Minibinder variants against a bacterial pyruvate/ketoisovalerate oxidoreductase domain protein

The target was a bacterial pyruvate/ketoisovalerate oxidoreductase catalytic domain-containing protein, and the sequence used may cover only one domain of it. The site consisted of a beta strand, parts of the helices beside it and some nearby loop residues.

Target sequence: MKETPSKRHDVIIAGIGGTGSMMIGQILASAAVSQYTHVLWNPSMTTARRGAPADCTVILSDDEVASPLLYGAQTVVMTESSRLKVFEDRVLPDGMIILESIGKNGNVGRSDIKALEIPGVETAARLGNALARNMVLLGAYIEKVMPIPAELIEEEINKRFQNNNKIQELNLAAFREGIKIARNL

Starting design, an 89-residue minibinder: MVEKLGLASYLESNKDSKYILFITYKDANDQEAVVKLANNKEEAKEIIEKELKKIMEGKKVKSFKPISESSGVIYFEDGSSASVEVELK

Computed backbone of the complex, before any changes:
């Protein structure tokens, strides 16, 4: 069967410094280069200070991308959820928001989008280090959106952390647990 | 351009590899990276040249600066810049 030629996935990844939002974008972009003709990664912050906004966008597309700037995206992933009311407005109609459950500010007020609350911090802490929350959220994104095979993300994690087996194993476990959690939602 | 960015040795030392190329344009307001896969050294050079030529159109180069063995930056007279980072796949 021939697939539709206009396959596209775009995601806004929102967080603050120290929550790994930029790394989600880098891993996704690097893992996806063999699967899409066009891969763009646009970090939106010039400072990586702890507690400051740290957002990025990733566009994966088989078609040319006319504008790399996104007001809205099919999916928003929040590694830190205090700005939920800002970012729920960035989800396109019928889109999805995947958000860290701890520290969210209110509830999703839009009835036209799907909201998944992921206990990323708690899950990562249980696995060994709460800093791996970003991998839990990436796993949930991969499971729900399926933009690329999960194996490609695992390969990228292995490569990126090849010099530290403990961190590598933690990030793989966190990613896999995020898939498992999302599958049950 | 590969030579002036300090990337020639890295590509030669890893000539049998595939590469992931981050090619970033940055100015006072915006930053954008295109991410490309290159299957060999020759393709990597070609992609880097092609993408940098697009960015350089209508601009005057101020300087080329190697940053690391696998990355380098072009600074333009108008204050913008283009950078290349090479990762092995």
């Amino acid at each position: 069967m021939k697939e539709t030629p206009s396959k596209r996935h775009d995601v806004i990844i929102a967080g603050i410094g120290g929550t790994g939002s930029m790394m989600i974008g880098q891993i996704l972009a690097s893992a996806a280069v063999s699967q899409y003709t066009h891969v763009l990664w646009n970090p939106s912050m010039t400072t990586a200070r702890r507690g400051a906004p740290a957002d990025c966008t990733v566009i994966l597309s088989d078609d040319e991308v006319a504008s790399p700037l996104l007001y809205g995206a099919q999916t928003v992933v929040m590694t830190e959820s205090s700005r939920l009311k800002v970012f729920e407005d960035r989800v396109l109609p019928d889109g999805m928001i995947i958000l860290e459950s701890i520290g969210k500010n209110g509830n999703v007020g839009r009835s036209d989008i799907k909201a998944l609350e992921i206990p990323g911090v708690e899950t990562a802490a249980r696995l060994g280090n709460a800093l791996a929350r970003n991998m839990v959220l990436l796993g949930a994104y991969i499971e729900k959106v399926m933009p690329i095979p999960a194996e490609l993300i695992e390969e990228e994690i292995n490569k990126r952390f090849q010099n530290n087996n403990k961190i590598q194993e933690l990030n793989l476990a966190a990613f896999r647990e995020g898939i498992k959690i999302a599958r049950n939602l | 351009m590969v030579e002036k960015l300090g990337l020639a040795s890295y590509l030669e030392s890893n000539k049998d590899s595939k590469y992931i190329l981050f090619i970033t344009y940055k100015d006072a307001n915006d930053q954008e990276a295109v991410v490309k896969l290159a299957n060999n050294k020759e393709e990597a050079k070609e992609i880097i040249e092609k993408e940098l030529k697009k960015i350089m159109e209508g601009k005057k180069v101020k300087s080329f600066k190697p940053i690391s063995e696998s990355s380098g930056v072009i600074y333009f007279e108008d204050g913008s810049s283009a950078s290349v980072e090479v990762e092995l796949k």

In the starting design, the binder's second strand paired with the target strand through backbone hydrogen bonds, from binder A33 to target W41 and from binder V35 to target V39. The binder's first strand added side-chain contacts, and its fifth strand lay near target E156 and K159. Each trial made one edit to the parent, meaning the best design up to that point, and was judged against it. Nothing was measured in the laboratory, and all the structures and outcomes here were computed predictions.

Trial 1 made the edit F22L in the binder's first strand, where the phenylalanine had rested against target W41. The edit was predicted to impair binding, and the parent was kept. The model could not place the variant on the target with confidence, so there were no new contacts to read. Leucine is smaller than phenylalanine and has no flat ring, which probably made it a poorer partner for the tryptophan.

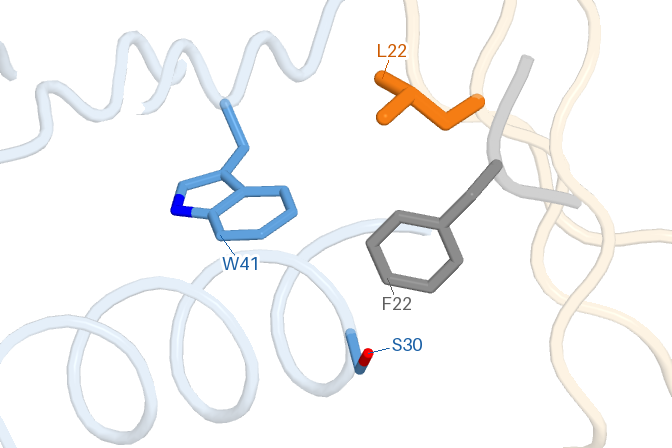
The binder edit F22L, with the old side chain in gray, the new one in orange, and target S30 and W41 in blue. Each close-up shows one of several predicted models, with close polar atoms joined by dashes; a bond that most other predictions lack is treated as absent in the text.

Trial 2 tested V35S in the second strand. Besides its backbone pairing, the valine had touched the side chains of target V33 and V39. The serine variant was a poorer predicted binder and was dropped. Its position on the target was uncertain, but a likely reason for the result is that a small polar group covers these nonpolar residues badly. Serine also favors strand structure less than valine does.

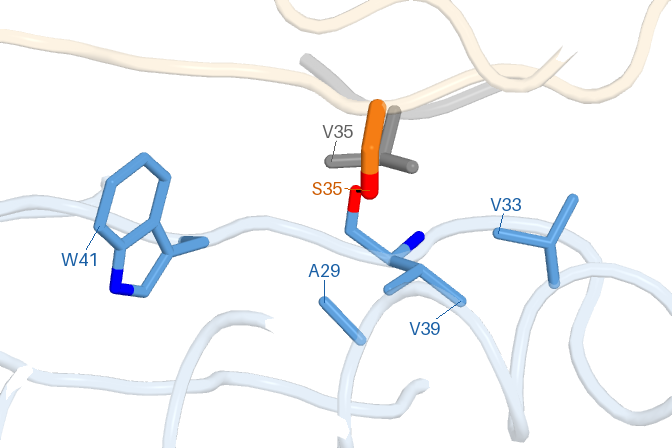
The binder edit V35S, shown with target A29, V33, V39 and W41.

In trial 3, E32L replaced a second-strand glutamate that had lain against target N42. This was predicted to improve binding greatly, and the variant became the parent. The leucine kept the contact with N42 and also reached P68 in a target loop. Neither neighbor offers a positive charge to balance a glutamate, so a nonpolar side chain of moderate size probably suited the spot better, being easier to shield from water beside the proline ring.

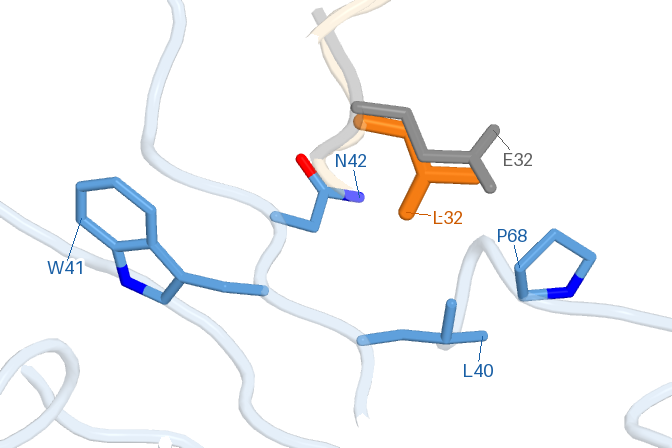
E32L on the binder, with target L40, W41, N42 and P68 drawn.

Trial 4 introduced L37F farther along the second strand, where the leucine had sat against V33 and S34 of a target helix. By the model, the variant was far less likely to bind, so L37 stayed. The phenylalanine touched the same residues, and the contacts alone did not explain the loss. The larger, more rigid ring may have been hard to fit against the helix without straining the adjacent strand pairing.

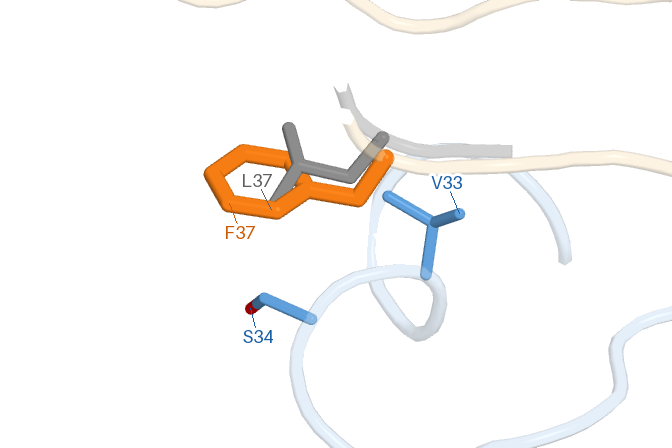
The binder edit L37F beside target V33 and S34.

Trial 5 shortened a first-strand side chain with I20V. The isoleucine had contacted target S30 and V33. The edit was predicted to be tolerated, with no clear gain or loss, and it was not carried forward. Valine still reached both residues, and elsewhere binder K89 gained a hydrogen bond to the backbone of target S30. Both side chains are nonpolar and beta-branched, and the extra carbon of isoleucine seemed to matter little.

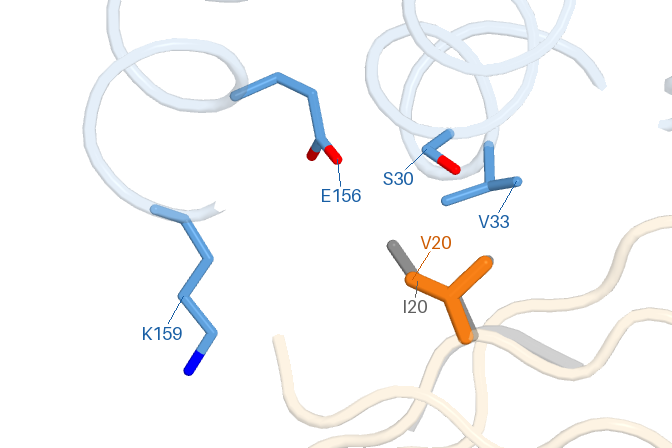
I20V on the binder, shown with target S30, V33, E156 and K159.

The edit in trial 6 was A33N. This second-strand alanine had both paired with the backbone of target W41 and packed against that residue. The change was predicted to be severely damaging, and the parent stood. The asparagine retained those contacts, while binder L32 picked up target L40 and binder K36 bonded to the backbone of target T37. However, binder I20 came away from target S30 and V33, and binder F22 came away from W41. This suggested that a larger polar side chain did not fit beside the tryptophan and shifted the binder enough to lift its first strand off the target.

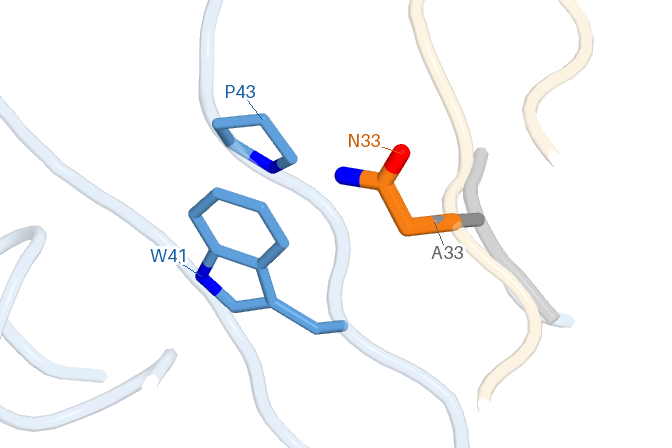
The binder edit A33N, with target W41 and P43.

Trial 7 reversed a charge in the fifth strand with E87K. In the parent, the glutamate had a hydrogen bond to target S30 and salt bridges to target K159 and R160, but it also lay close to the negative charge of target E156. The lysine variant was a better predicted binder and became the parent, now carrying E32L and E87K. The lysine made none of the glutamate's bonds and sat near the positive R160, while binder K89 gained a backbone hydrogen bond to K159. These contacts did not readily explain the gain. Relief of the repulsion from E156, or a better seating of the binder's tail, may have outweighed the lost salt bridges.

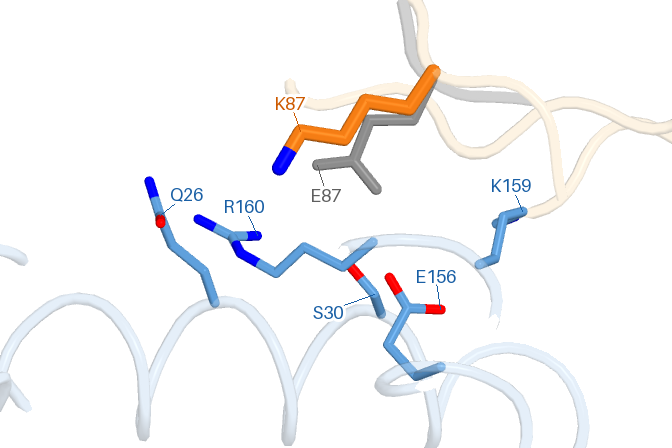
E87K on the binder, with target Q26, S30, E156, K159 and R160 drawn.

Trial 8 applied F22L to this newer parent, in which the phenylalanine still leaned on target W41. The edit was predicted to impair binding sharply and was discarded. As in trial 1, no reliable arrangement of the complex emerged. The gains at binder positions 32 and 87 apparently could not make up for losing the aromatic ring at position 22.

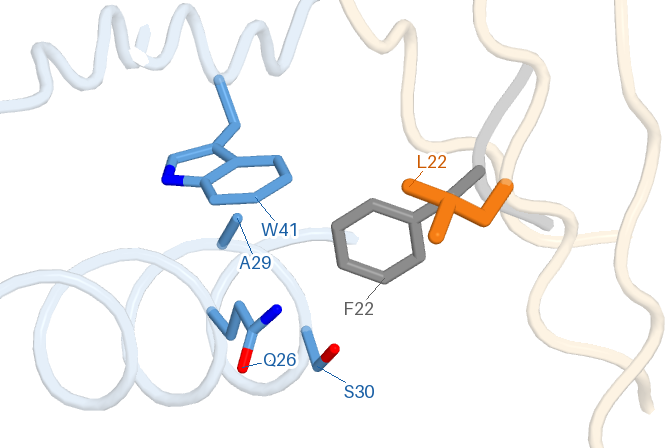
The binder edit F22L, shown with target Q26, A29, S30 and W41.

In trial 9, L32Y put an aromatic side chain where the leucine had touched target N42 and P68. The model rated this variant less likely to bind, and the leucine was retained. The tyrosine met the same residues, but binder Q31 lost its backbone hydrogen bond to target N42, and binder A33 no longer packed against target W41. The extra bulk probably disturbed the neighboring stretch of the paired strands.

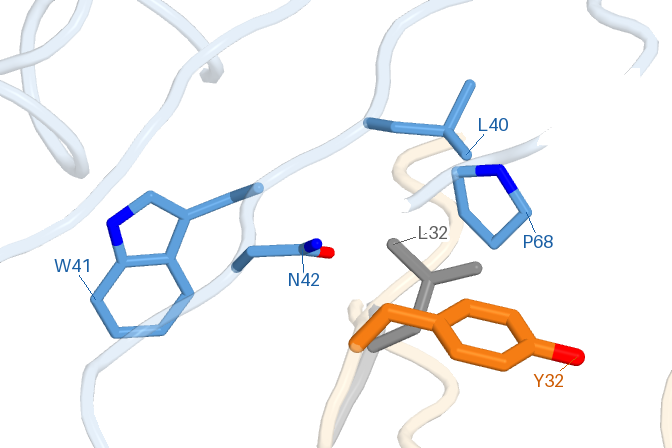
L32Y on the binder, alongside target L40, W41, N42 and P68.

Trial 10 made the edit D30Y early in the second strand, where the aspartate had been in contact with L69 in a target loop. It was predicted to be advantageous, so D30Y joined E32L and E87K in the parent. The tyrosine had the same partner, which suggested that the gain came from the quality of the contact. An aromatic ring offers a leucine a broad nonpolar face, whereas a short charged side chain is better off in water.

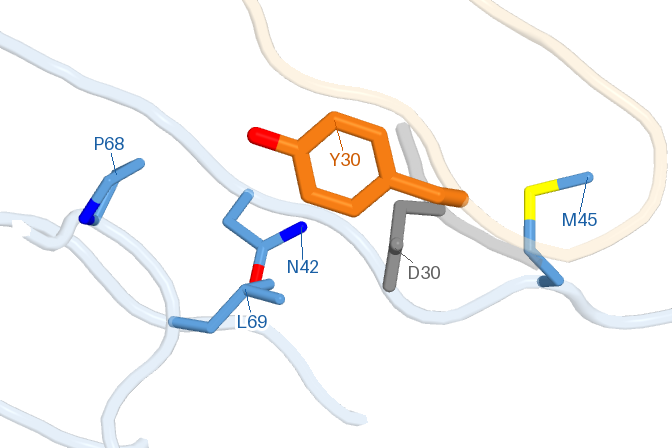
The binder edit D30Y, with target N42, M45, P68 and L69.

Trial 11 tested F22W, enlarging the first-strand ring that had touched target W41. The edit was predicted to improve binding and was carried into the parent. The new tryptophan kept the contact with W41, extended to Q26 and A29 on the target helix and formed a hydrogen bond to target S30. Elsewhere, binder K36 gained a hydrogen bond to the backbone of target T37, and binder Q31 lost one to the backbone of target S44. The indole probably filled the space between the target's strand and helix more completely, and its NH offers a hydrogen bond donor that phenylalanine lacks. That reading fit the whole series at this position, with leucine below phenylalanine and tryptophan above it.

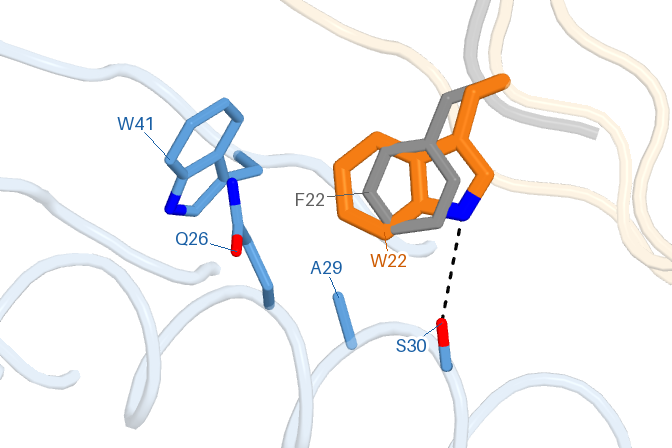
F22W on the binder, with target Q26, A29, S30 and W41 drawn.

Trial 12 moved to the loop before the binder's second strand with A28M. The alanine had only grazed target M45. Predicted binding was essentially unchanged, and the parent was kept. The methionine came no closer to a real contact with M45, so its added length probably found little target surface to cover.

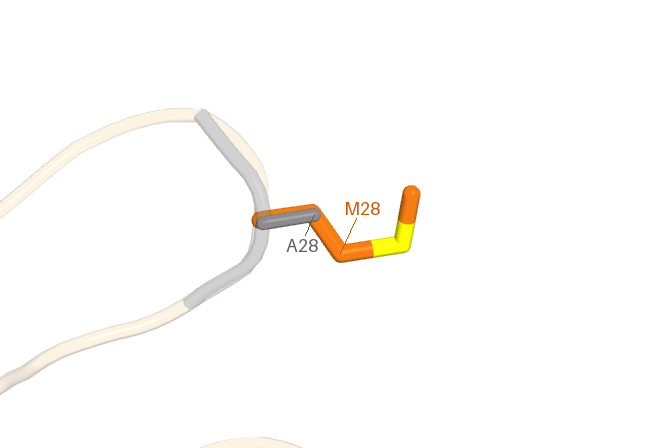
The binder edit A28M, with no target residue near enough to be drawn.

In trial 13, L32E restored the starting glutamate in place of the leucine that lay against target N42 and P68. The result was a poorer predicted binder, and L32 stayed. The glutamate touched target L40 as well as N42 and P68, so simply reaching the proline did not account for leucine's advantage. Taken with trials 3 and 9, this suggested that a charge was costly among these largely nonpolar neighbors, and that leucine avoided that cost without the bulk of tyrosine.

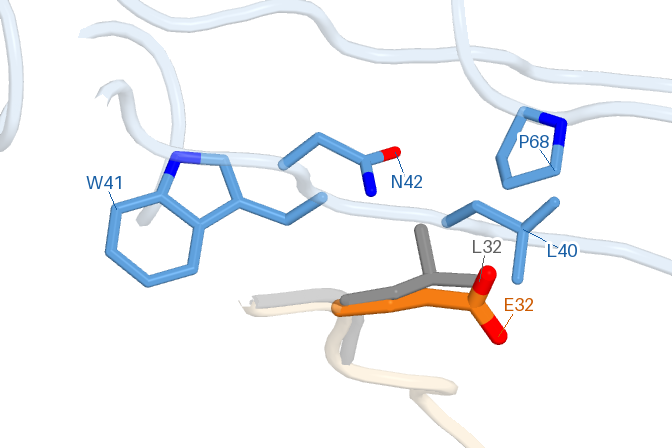
The binder edit L32E, shown with target L40, W41, N42 and P68.

Trial 14 introduced N29R in the binder loop, where the asparagine had made only marginal contact with target M45. By the model, the variant was about as likely to bind as the parent, and it was not adopted. The arginine likewise just brushed M45, and its positive charge appeared to have no partner on the target.

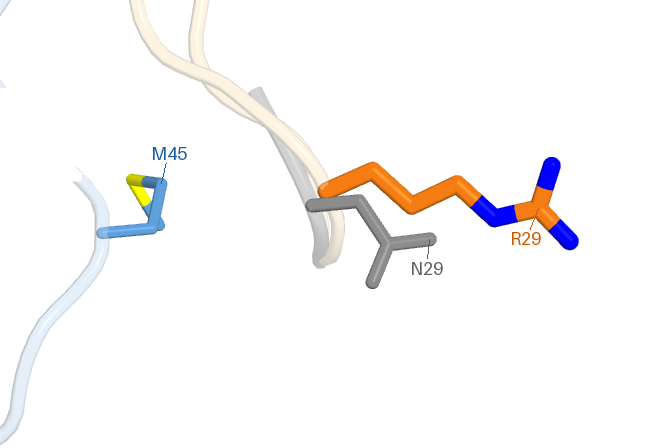
N29R on the binder, with target M45.

Trial 15 tested A28I, placing a branched side chain where the loop alanine had lightly touched target M45. The edit was predicted to be neutral, leaving the parent as it was. The isoleucine also stayed at the fringe of M45. Since alanine, methionine and isoleucine fared alike, this position probably lay too far from the target to contribute much.

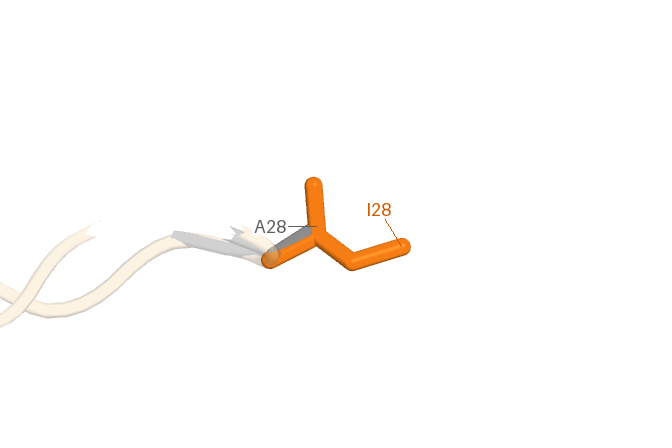
The binder edit A28I, with no target residue within drawing distance.

The best design overall was the one from trial 11, which carried F22W, D30Y, E32L and E87K. It was a far better predicted binder than the starting design, and its interface was modelled with confidence.

Final sequence: MVEKLGLASYLESNKDSKYILWITYKDANYQLAVVKLANNKEEAKEIIEKELKKIMEGKKVKSFKPISESSGVIYFEDGSSASVEVKLK

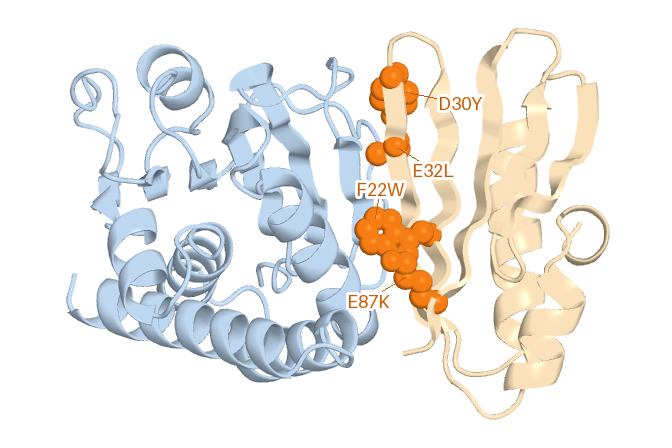
The whole final complex, with the target in pale blue, the binder in pale orange, and the side chains changed by F22W, D30Y, E32L and E87K as orange spheres.

The predictions favored a binder whose second strand paired with the target from V39 to N42, with mostly nonpolar side chains sized to their surroundings. Along that binder strand, they preferred an aromatic residue at 30 against target L69, a medium aliphatic residue at 32 against target N42 and P68, and a small residue at 33 beside target W41. Valine at binder position 35 and leucine at 37 covered the patch around target V33. In the first strand, position 22 did best with a large aromatic side chain spanning target W41 and the helix, while position 20 accepted isoleucine or valine. Lysine was favored over glutamate at binder position 87 for reasons that remained unclear, and loop positions 28 and 29 were indifferent to the edits tried. The binder changes to avoid, by the model, were loss of the ring at 22, an acidic residue at 30 or 32, a bulky ring at 32 or 37, a larger polar residue at 33 and a small polar one at 35.